Nanobody variants against the carrier domain of Aspergillus flavus nonribosomal peptide synthetase agiA

Target, the agiA carrier domain: PSPGTLEATLASYWGTILGIDQEVISLETPFSHLGGDSVRAISLLALLRRNNFQLNLTDLGSFSTIRSQAFRILCDV

Starting nanobody (VHH): QVQLVETGGGLVQPGGSLRLSCAASGFTFSSYPLGWARQVPGKGLEWVSYIFTDGTTKYQSSVKGRFTISRDNAKSTVYLQMNSLKPEDTAVYYCARPRRKYISAFKRGARGYWGQGTQVTVSS

In silico complex, binder last:
């Protein structure tokens, strides 16, 4: 993902939570396909909240990729 | 300035079809992803489908195979073709656009852009 985008920021968070290099994370790969389980999903939500991004657990089911999560966050209600 | 206007809702029998349209204005349409969400009476807002600028589409599992999202950049319009409609699809359907393409700062309370909604009722 391009530097300065929300996708790049999300890739950094995913890398931290999953223990993988953010540069290898595709915008289209679901969280669960990279080893994301329910515990790691909760940790991701906590990290997002600490950084003032709003996403809930139901959203992770519907927005399972970096690209999808960026879309959801930027459409905040 | 940014405006999204949904049309095409109505009353339809189970198994029927409807096509929703969202006419967009006030921004460079081709530069933004767009999506559809619905408000079911007595429940919260749920996302239905969205489409990115490169044409990639995503669908909620309950509508996959029945609904098709598309966009026409020349007409600044996004569509939702809804086939094999079920009573549980009854909702107010909203078109939405992200607040911006990039975030350099998040401001609490700032919202994406949403239309006024169009009612879809699936009932025999």
């Amino acid at each position: 993902p391009s530097p300065g985008t929300l996708e790049a920021t999300l890739a950094s968070y995913w890398g931290t939570i999953l223990g993988i290099d953010q540069e290898v994370i595709s915008l289209e790969t679901p969280f669960s396909h990279l080893g994301g389980d329910s515990v790691r999903a909760i940790s991701l939500l906590a990290l997002l909240r600490r950084n003032n991004f709003q996403l809930n657990l139901t959203d992770l089911g519907s927005f399972s990729t970096i690209r999808s999560q960026a879309f959801r966050i930027l459409c905040d209600v | 300035q940014v405006q999204l206007v949904e049309t095409g809702g109505g009353l339809v029998q189970p198994g029927g079809s409807l096509r929703l349209s969202c006419a967009a204005s006030g921004f460079t349409f081709s530069s933004y992803p767009l999506g559809w969400a619905r408000q079911v009476p007595g429940k919260g807002l749920e996302w239905v489908s969205y489409i990115f600028t490169d044409g990639t589409t995503k669908y909620q599992s309950s509508v996959k195979g029945r609904f098709t999202i598309s966009r026409d950049n020349a007409k600044s319009t996004v569509y939702l073709q809804m086939n094999s409609l079920k009573p549980e699809d009854t909702a107010v359907y909203y078109c939405a656009r992200p607040r911006r393409k990039y975030i350099s700062a998040f401001k609490r309370g700032a919202r994406g852009y949403w239309g006024q909604g169009t009612q879809v009722t699936v009932s025999s």

The site centres on a helical stretch of the target that presents F71, L74 and C75. In the starting design, binder P33, W47, Y50, F52 and P98 gather around target F71, while binder D54 and K58 form salt bridges with target R67 and E28, respectively. CDR3 reaches both ends of the target chain, at T5 and L6 and from L74 to V77. Numbering is sequential along each chain and follows no antibody scheme. All structures and effects described here are computed predictions for the binding interface, and none is measured.

Variant 1. The change is G to A at position 112, in CDR3, and predicted affinity increases greatly over the starting design. The glycine makes a backbone hydrogen bond with target D76, whereas the alanine rests against target C75. Elsewhere, binder R99 gains packing with target L74 and a hydrogen bond to the D76 backbone, and binder K101 meets target T5. Binder I103 and R111 lose touch with target L74 and V77, respectively. The methyl group probably adds nonpolar contact while steering a flexible loop into a better fit. This variant becomes the running best.

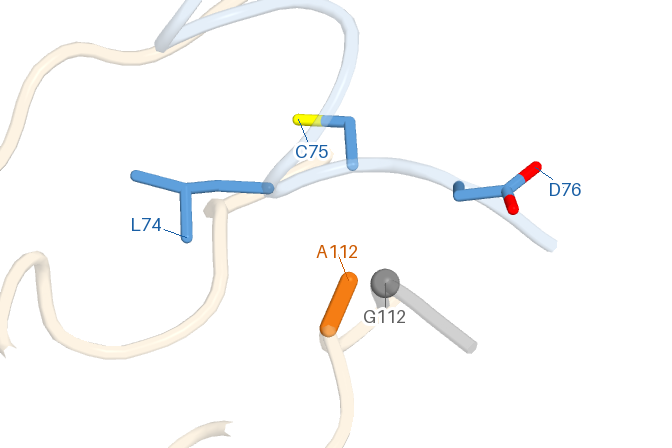
G to A at binder position 112, with the old residue in gray, the new one in orange and target L74, C75 and D76 in blue. The close-ups each come from a single predicted structure, whose polar contacts are dashed; a bond that most other predictions lack is treated as absent in the text.

Variant 2. With L to V at position 34, in CDR1, computed binding goes down sharply from the running best. The leucine only grazes target F71, and the valine variant cannot be placed reliably on the target, so contacts do not explain the loss. Leucine may support the loop that carries binder P33, and it stays.

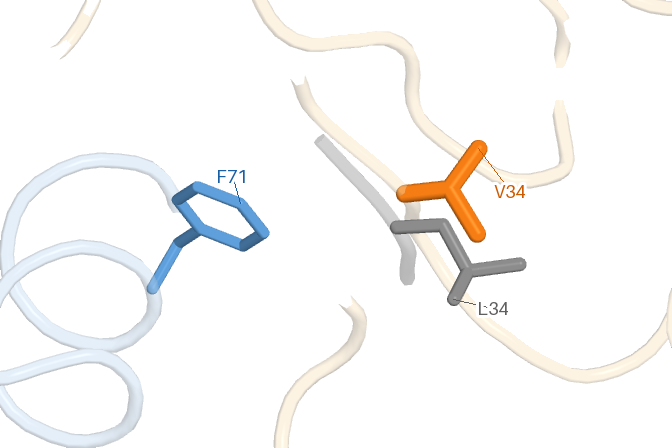
L to V at binder position 34, beside target F71.

Variant 3. Changing P to L at position 98, in CDR3, is strongly disfavored by the calculation. The proline nestles against target F71, L74 and C75, and with leucine no dependable binding mode emerges. Both residues are nonpolar, which suggests that the compact ring or its restraint on the backbone is what matters.

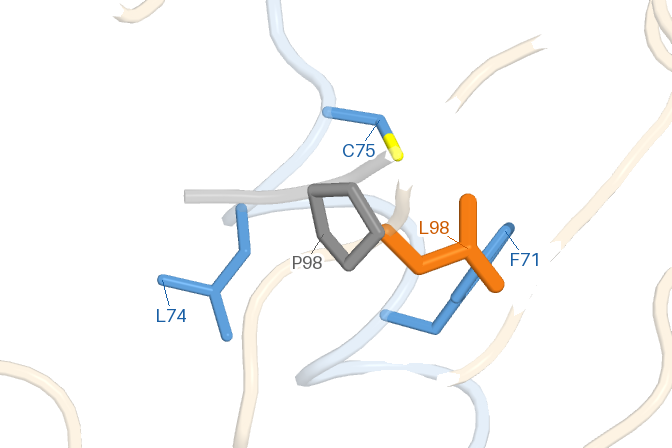
P to L at binder position 98, overlaid on the earlier design's pose, with target F71, L74 and C75.

Variant 4. D to G at position 54, in CDR2, is predicted to destabilize the complex severely. The aspartate forms a salt bridge with target R67. Glycine removes the charge and loosens the backbone, either of which could explain why the binder's placement becomes uncertain.

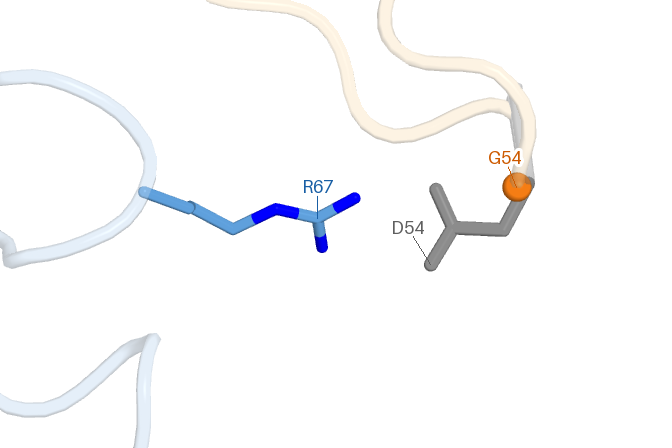
D to G at binder position 54, overlaid on the earlier design's pose, with target R67.

Variant 5. The design with P to Y at position 98 underperforms the running best in silico by a wide margin. No trustworthy arrangement replaces the proline's fit against target F71, L74 and C75. An aromatic ring could in principle stack with F71, but it is probably too bulky here, and it lacks proline's backbone restraint.

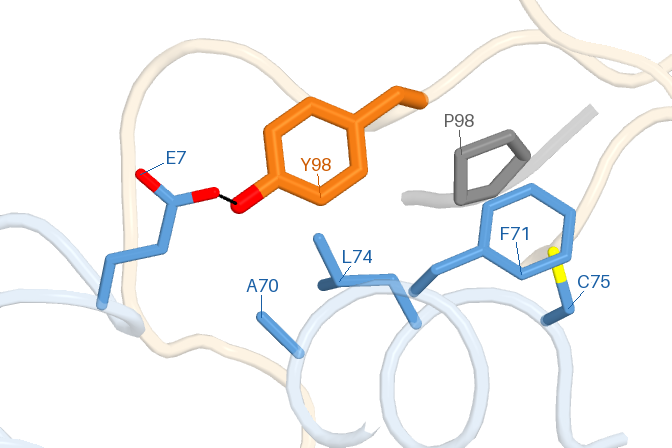
P to Y at binder position 98, among target E7, A70, F71, L74 and C75.

Variant 6. For D to Q at position 54, predicted affinity decreases steeply. Glutamine can form hydrogen bonds but cannot reproduce the charge pairing with target R67, and the modelled complex is unreliable. Polarity alone appears insufficient.

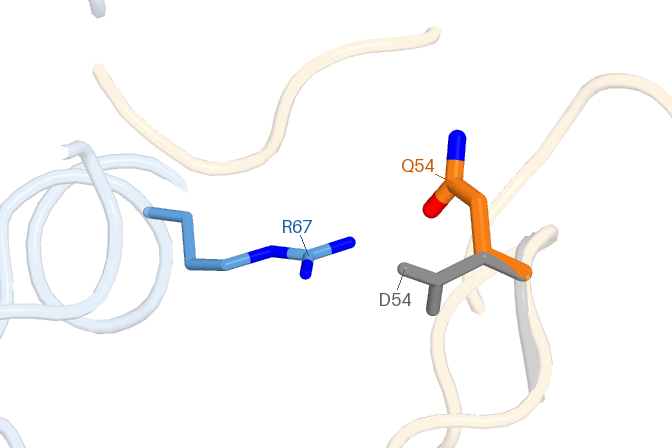
D to Q at binder position 54, superimposed on the earlier design's pose, with target R67.

Variant 7. P to V at position 98 sends computed binding far down. Valine is close to proline in size and might seem suited to target F71, L74 and C75, yet the calculation finds no convincing docking. This points to the ring's shape and rigidity more than to volume.

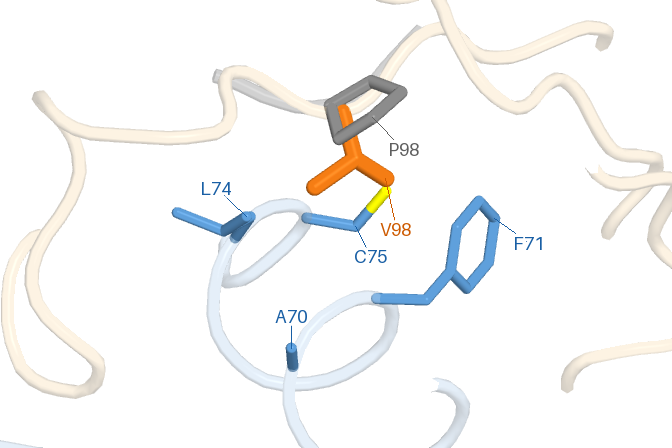
P to V at binder position 98, superimposed on the earlier design's pose, with target A70, F71, L74 and C75.

Variant 8. The calculation disfavors K to Y at position 101, in CDR3. The lysine lies against target T5 and shares a backbone hydrogen bond with target L6. Tyrosine spreads over target G4, T5, L6, F53 and L74, but that hydrogen bond disappears, as does the one from binder R99 to the target D76 backbone. The broader packing apparently does not repay the lost bonds, and the running best keeps its lysine.

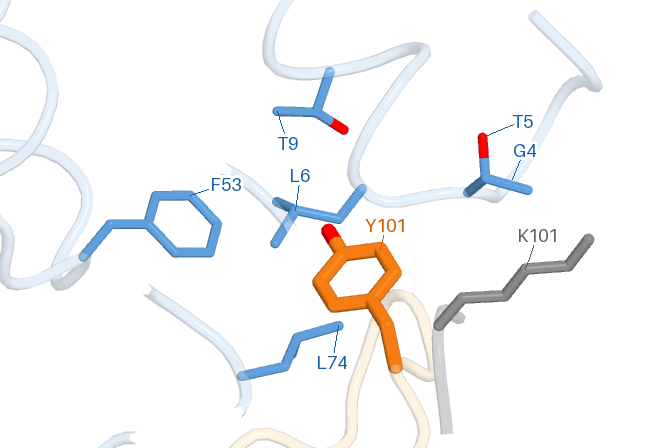
K to Y at binder position 101, with target G4, T5, L6, T9, F53 and L74.

Variant 9. Carrying R to D at position 100, in CDR3, the design outperforms the running best in silico. Either residue only brushes target L74, and the contact gained is nearby, between binder Y102 and target G4. Direct contacts explain little. One possibility is that an acidic residue between binder R99 and K101 eases repulsion within the loop and helps it settle. The change is carried forward with A112 as the new running best.

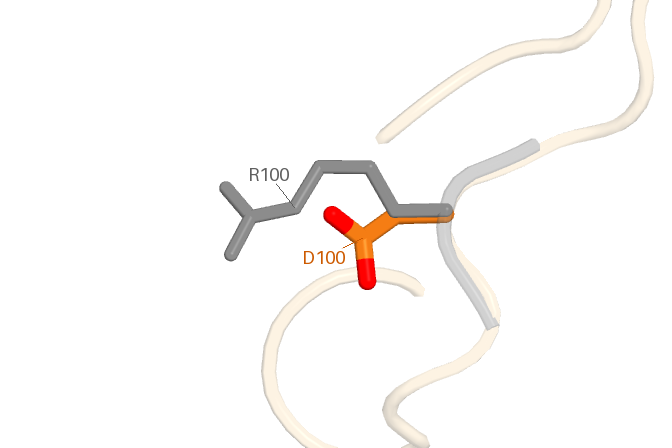
R to D at binder position 100, with no target residue near enough to be drawn.

Variant 10. P to F at position 98 makes predicted affinity decrease greatly from the new running best. The proline's packing with target F71, L74 and C75 gives way to a poorly defined complex. Phenylalanine fares like tyrosine, so the hydroxyl is unlikely to be the problem, and loss of the proline ring is the common factor.

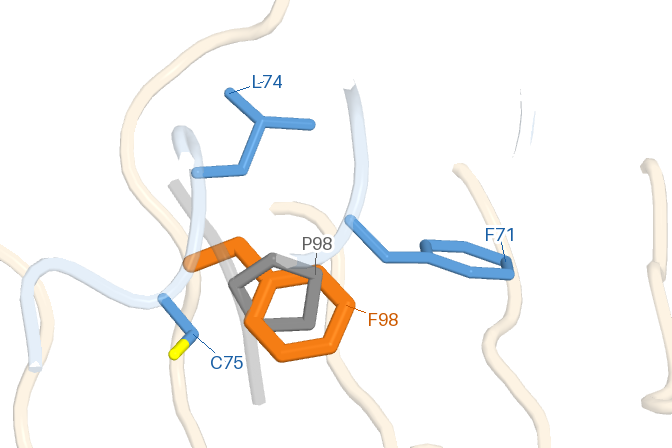
P to F at binder position 98, facing target F71, L74 and C75.

Variant 11. The change D to E at position 54 is heavily disfavored by the calculation. Glutamate retains the charge that pairs with target R67, but the binder still has no well-supported position. Taken with glycine and glutamine, this suggests that the site needs a carboxylate at aspartate's shorter reach.

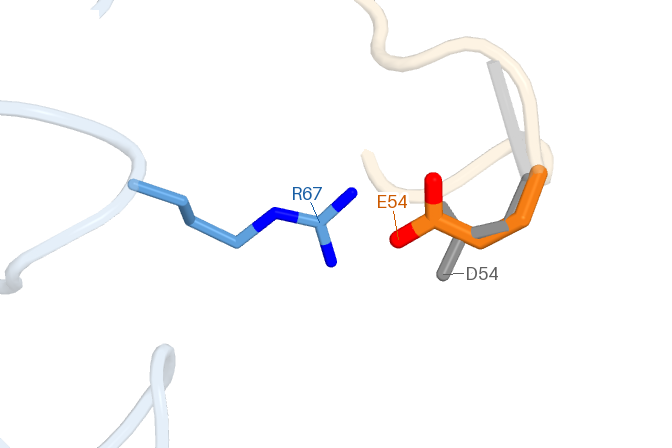
D to E at binder position 54, placed on the earlier design's pose, with target R67.

Variant 12. Computed binding goes down drastically with L to P at position 34. The leucine has only marginal contact with target F71, and the proline variant yields no reliable complex to inspect. As with valine, the cause may be lost support inside the binder, and proline also removes a backbone hydrogen bond donor.

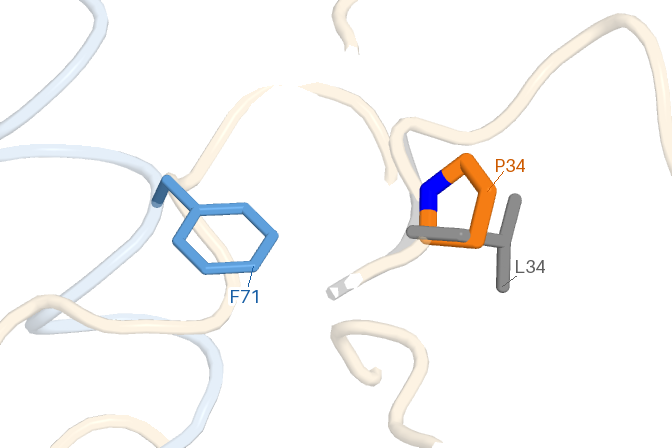
L to P at binder position 34, placed on the earlier design's pose, with target F71.

Variant 13. Y to T at position 50, in CDR2, is predicted to destabilize the complex greatly. In the running best, the tyrosine lies against target F63, S68 and F71 and hydrogen bonds to S68 and the backbone of target S62. Threonine keeps a hydroxyl but is probably too short to reach these partners, and the binding geometry becomes doubtful.

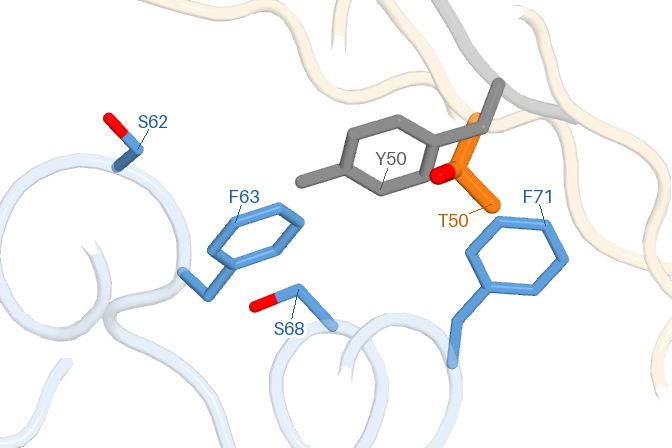
Y to T at binder position 50, with target S62, F63, S68 and F71.

Variant 14. The variant with Y to M at position 50 badly underperforms in silico. Methionine preserves the packing with target F63, S68 and F71 but loses the hydrogen bonds to target S62 and S68. Binder F106 also parts from target F53. The likely lesson is that nonpolar packing here needs a well-placed hydroxyl alongside it.

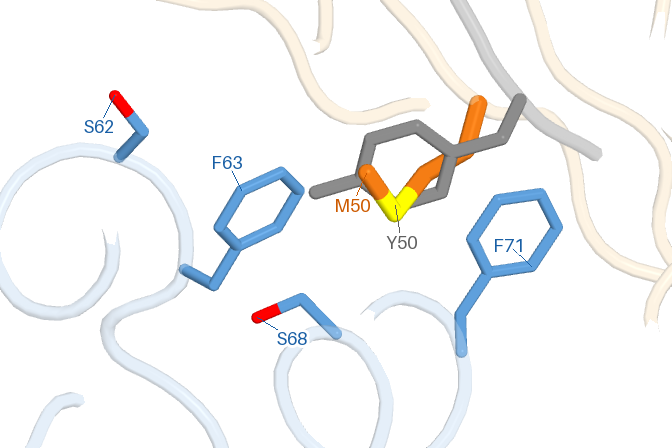
Y to M at binder position 50, with target S62, F63, S68 and F71.

Variant 15. On changing F to W at position 52, in CDR2, predicted affinity decreases sharply. The phenylalanine touches target R67 and F71, while tryptophan keeps only R67, and binder Y50 loses its hydrogen bond to target S68. The larger ring seems to fit poorly and to disturb its neighbour.

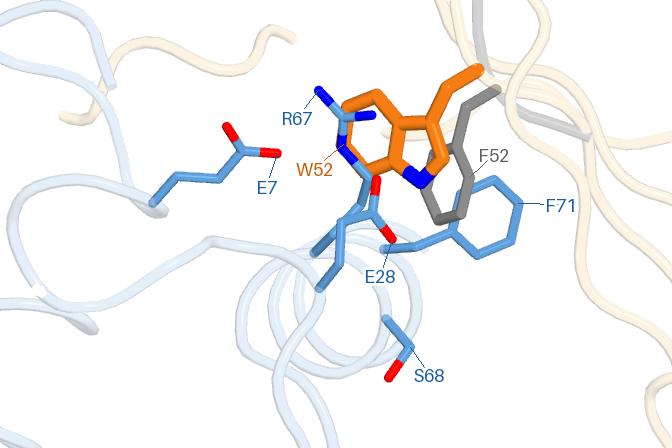
F to W at binder position 52, among target E7, E28, R67, S68 and F71.

Variant 16. The calculation strongly disfavors T to R at position 56, in CDR2. The threonine sits at the fringe of target E28 and R67, and the arginine variant cannot be docked with any certainty. A long, positive side chain might repel R67 or crowd the neighbouring salt bridges, though no contacts confirm this.

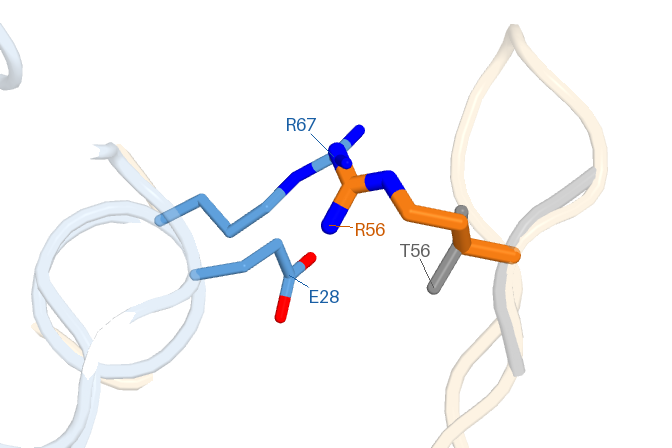
T to R at binder position 56, overlaid on the earlier design's pose, with target E28 and R67.

Variant 17. With F to G at position 52, computed binding goes down steeply. Glycine removes the ring that lies against target R67 and F71, and no credible complex results. Together with tryptophan, this suggests a space that closely matches phenylalanine. The running best is unchanged.

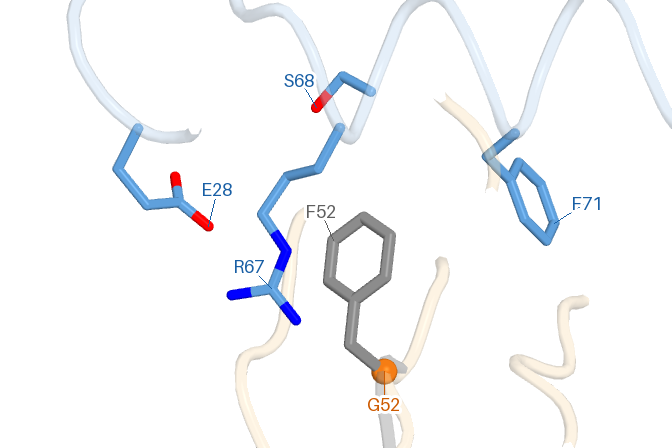
F to G at binder position 52, overlaid on the earlier design's pose, with target E28, R67, S68 and F71.

The overall best is variant 9, which combines G to A at position 112 with R to D at position 100. It far outperforms the starting design in silico, and its interface is predicted with confidence.

Final nanobody: QVQLVETGGGLVQPGGSLRLSCAASGFTFSSYPLGWARQVPGKGLEWVSYIFTDGTTKYQSSVKGRFTISRDNAKSTVYLQMNSLKPEDTAVYYCARPRDKYISAFKRGARAYWGQGTQVTVSS

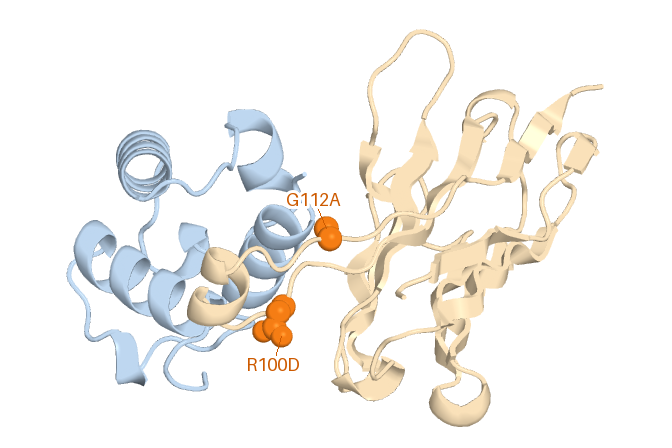
The whole final complex, with the target in pale blue, the binder in pale orange and the side chains that differ from the start as orange spheres.

For this target, the predictions favor a closely fitted nonpolar cluster around its F71. On the binder, that means proline at 98 against target F71, L74 and C75, phenylalanine at 52 against target R67 and F71, and tyrosine at 50 to combine ring packing with hydrogen bonds to target S62 and S68. A short acidic side chain, aspartate at 54, is preferred opposite target R67. Binder P33 and W47 complete the cluster and K58 pairs with target E28, although no variant tests them.

In CDR3, the calculation favors a small alanine at 112 against target C75, aspartate over arginine at 100, and intact hydrogen bonds to the target backbone at L6 and D76. It argues against trading those bonds for aromatic bulk at binder position 101, resizing the side chains at 50, 52, 54 or 98, replacing leucine at 34, or placing arginine at 56. Even conservative changes, and changes at residues with little target contact, can carry a large predicted cost.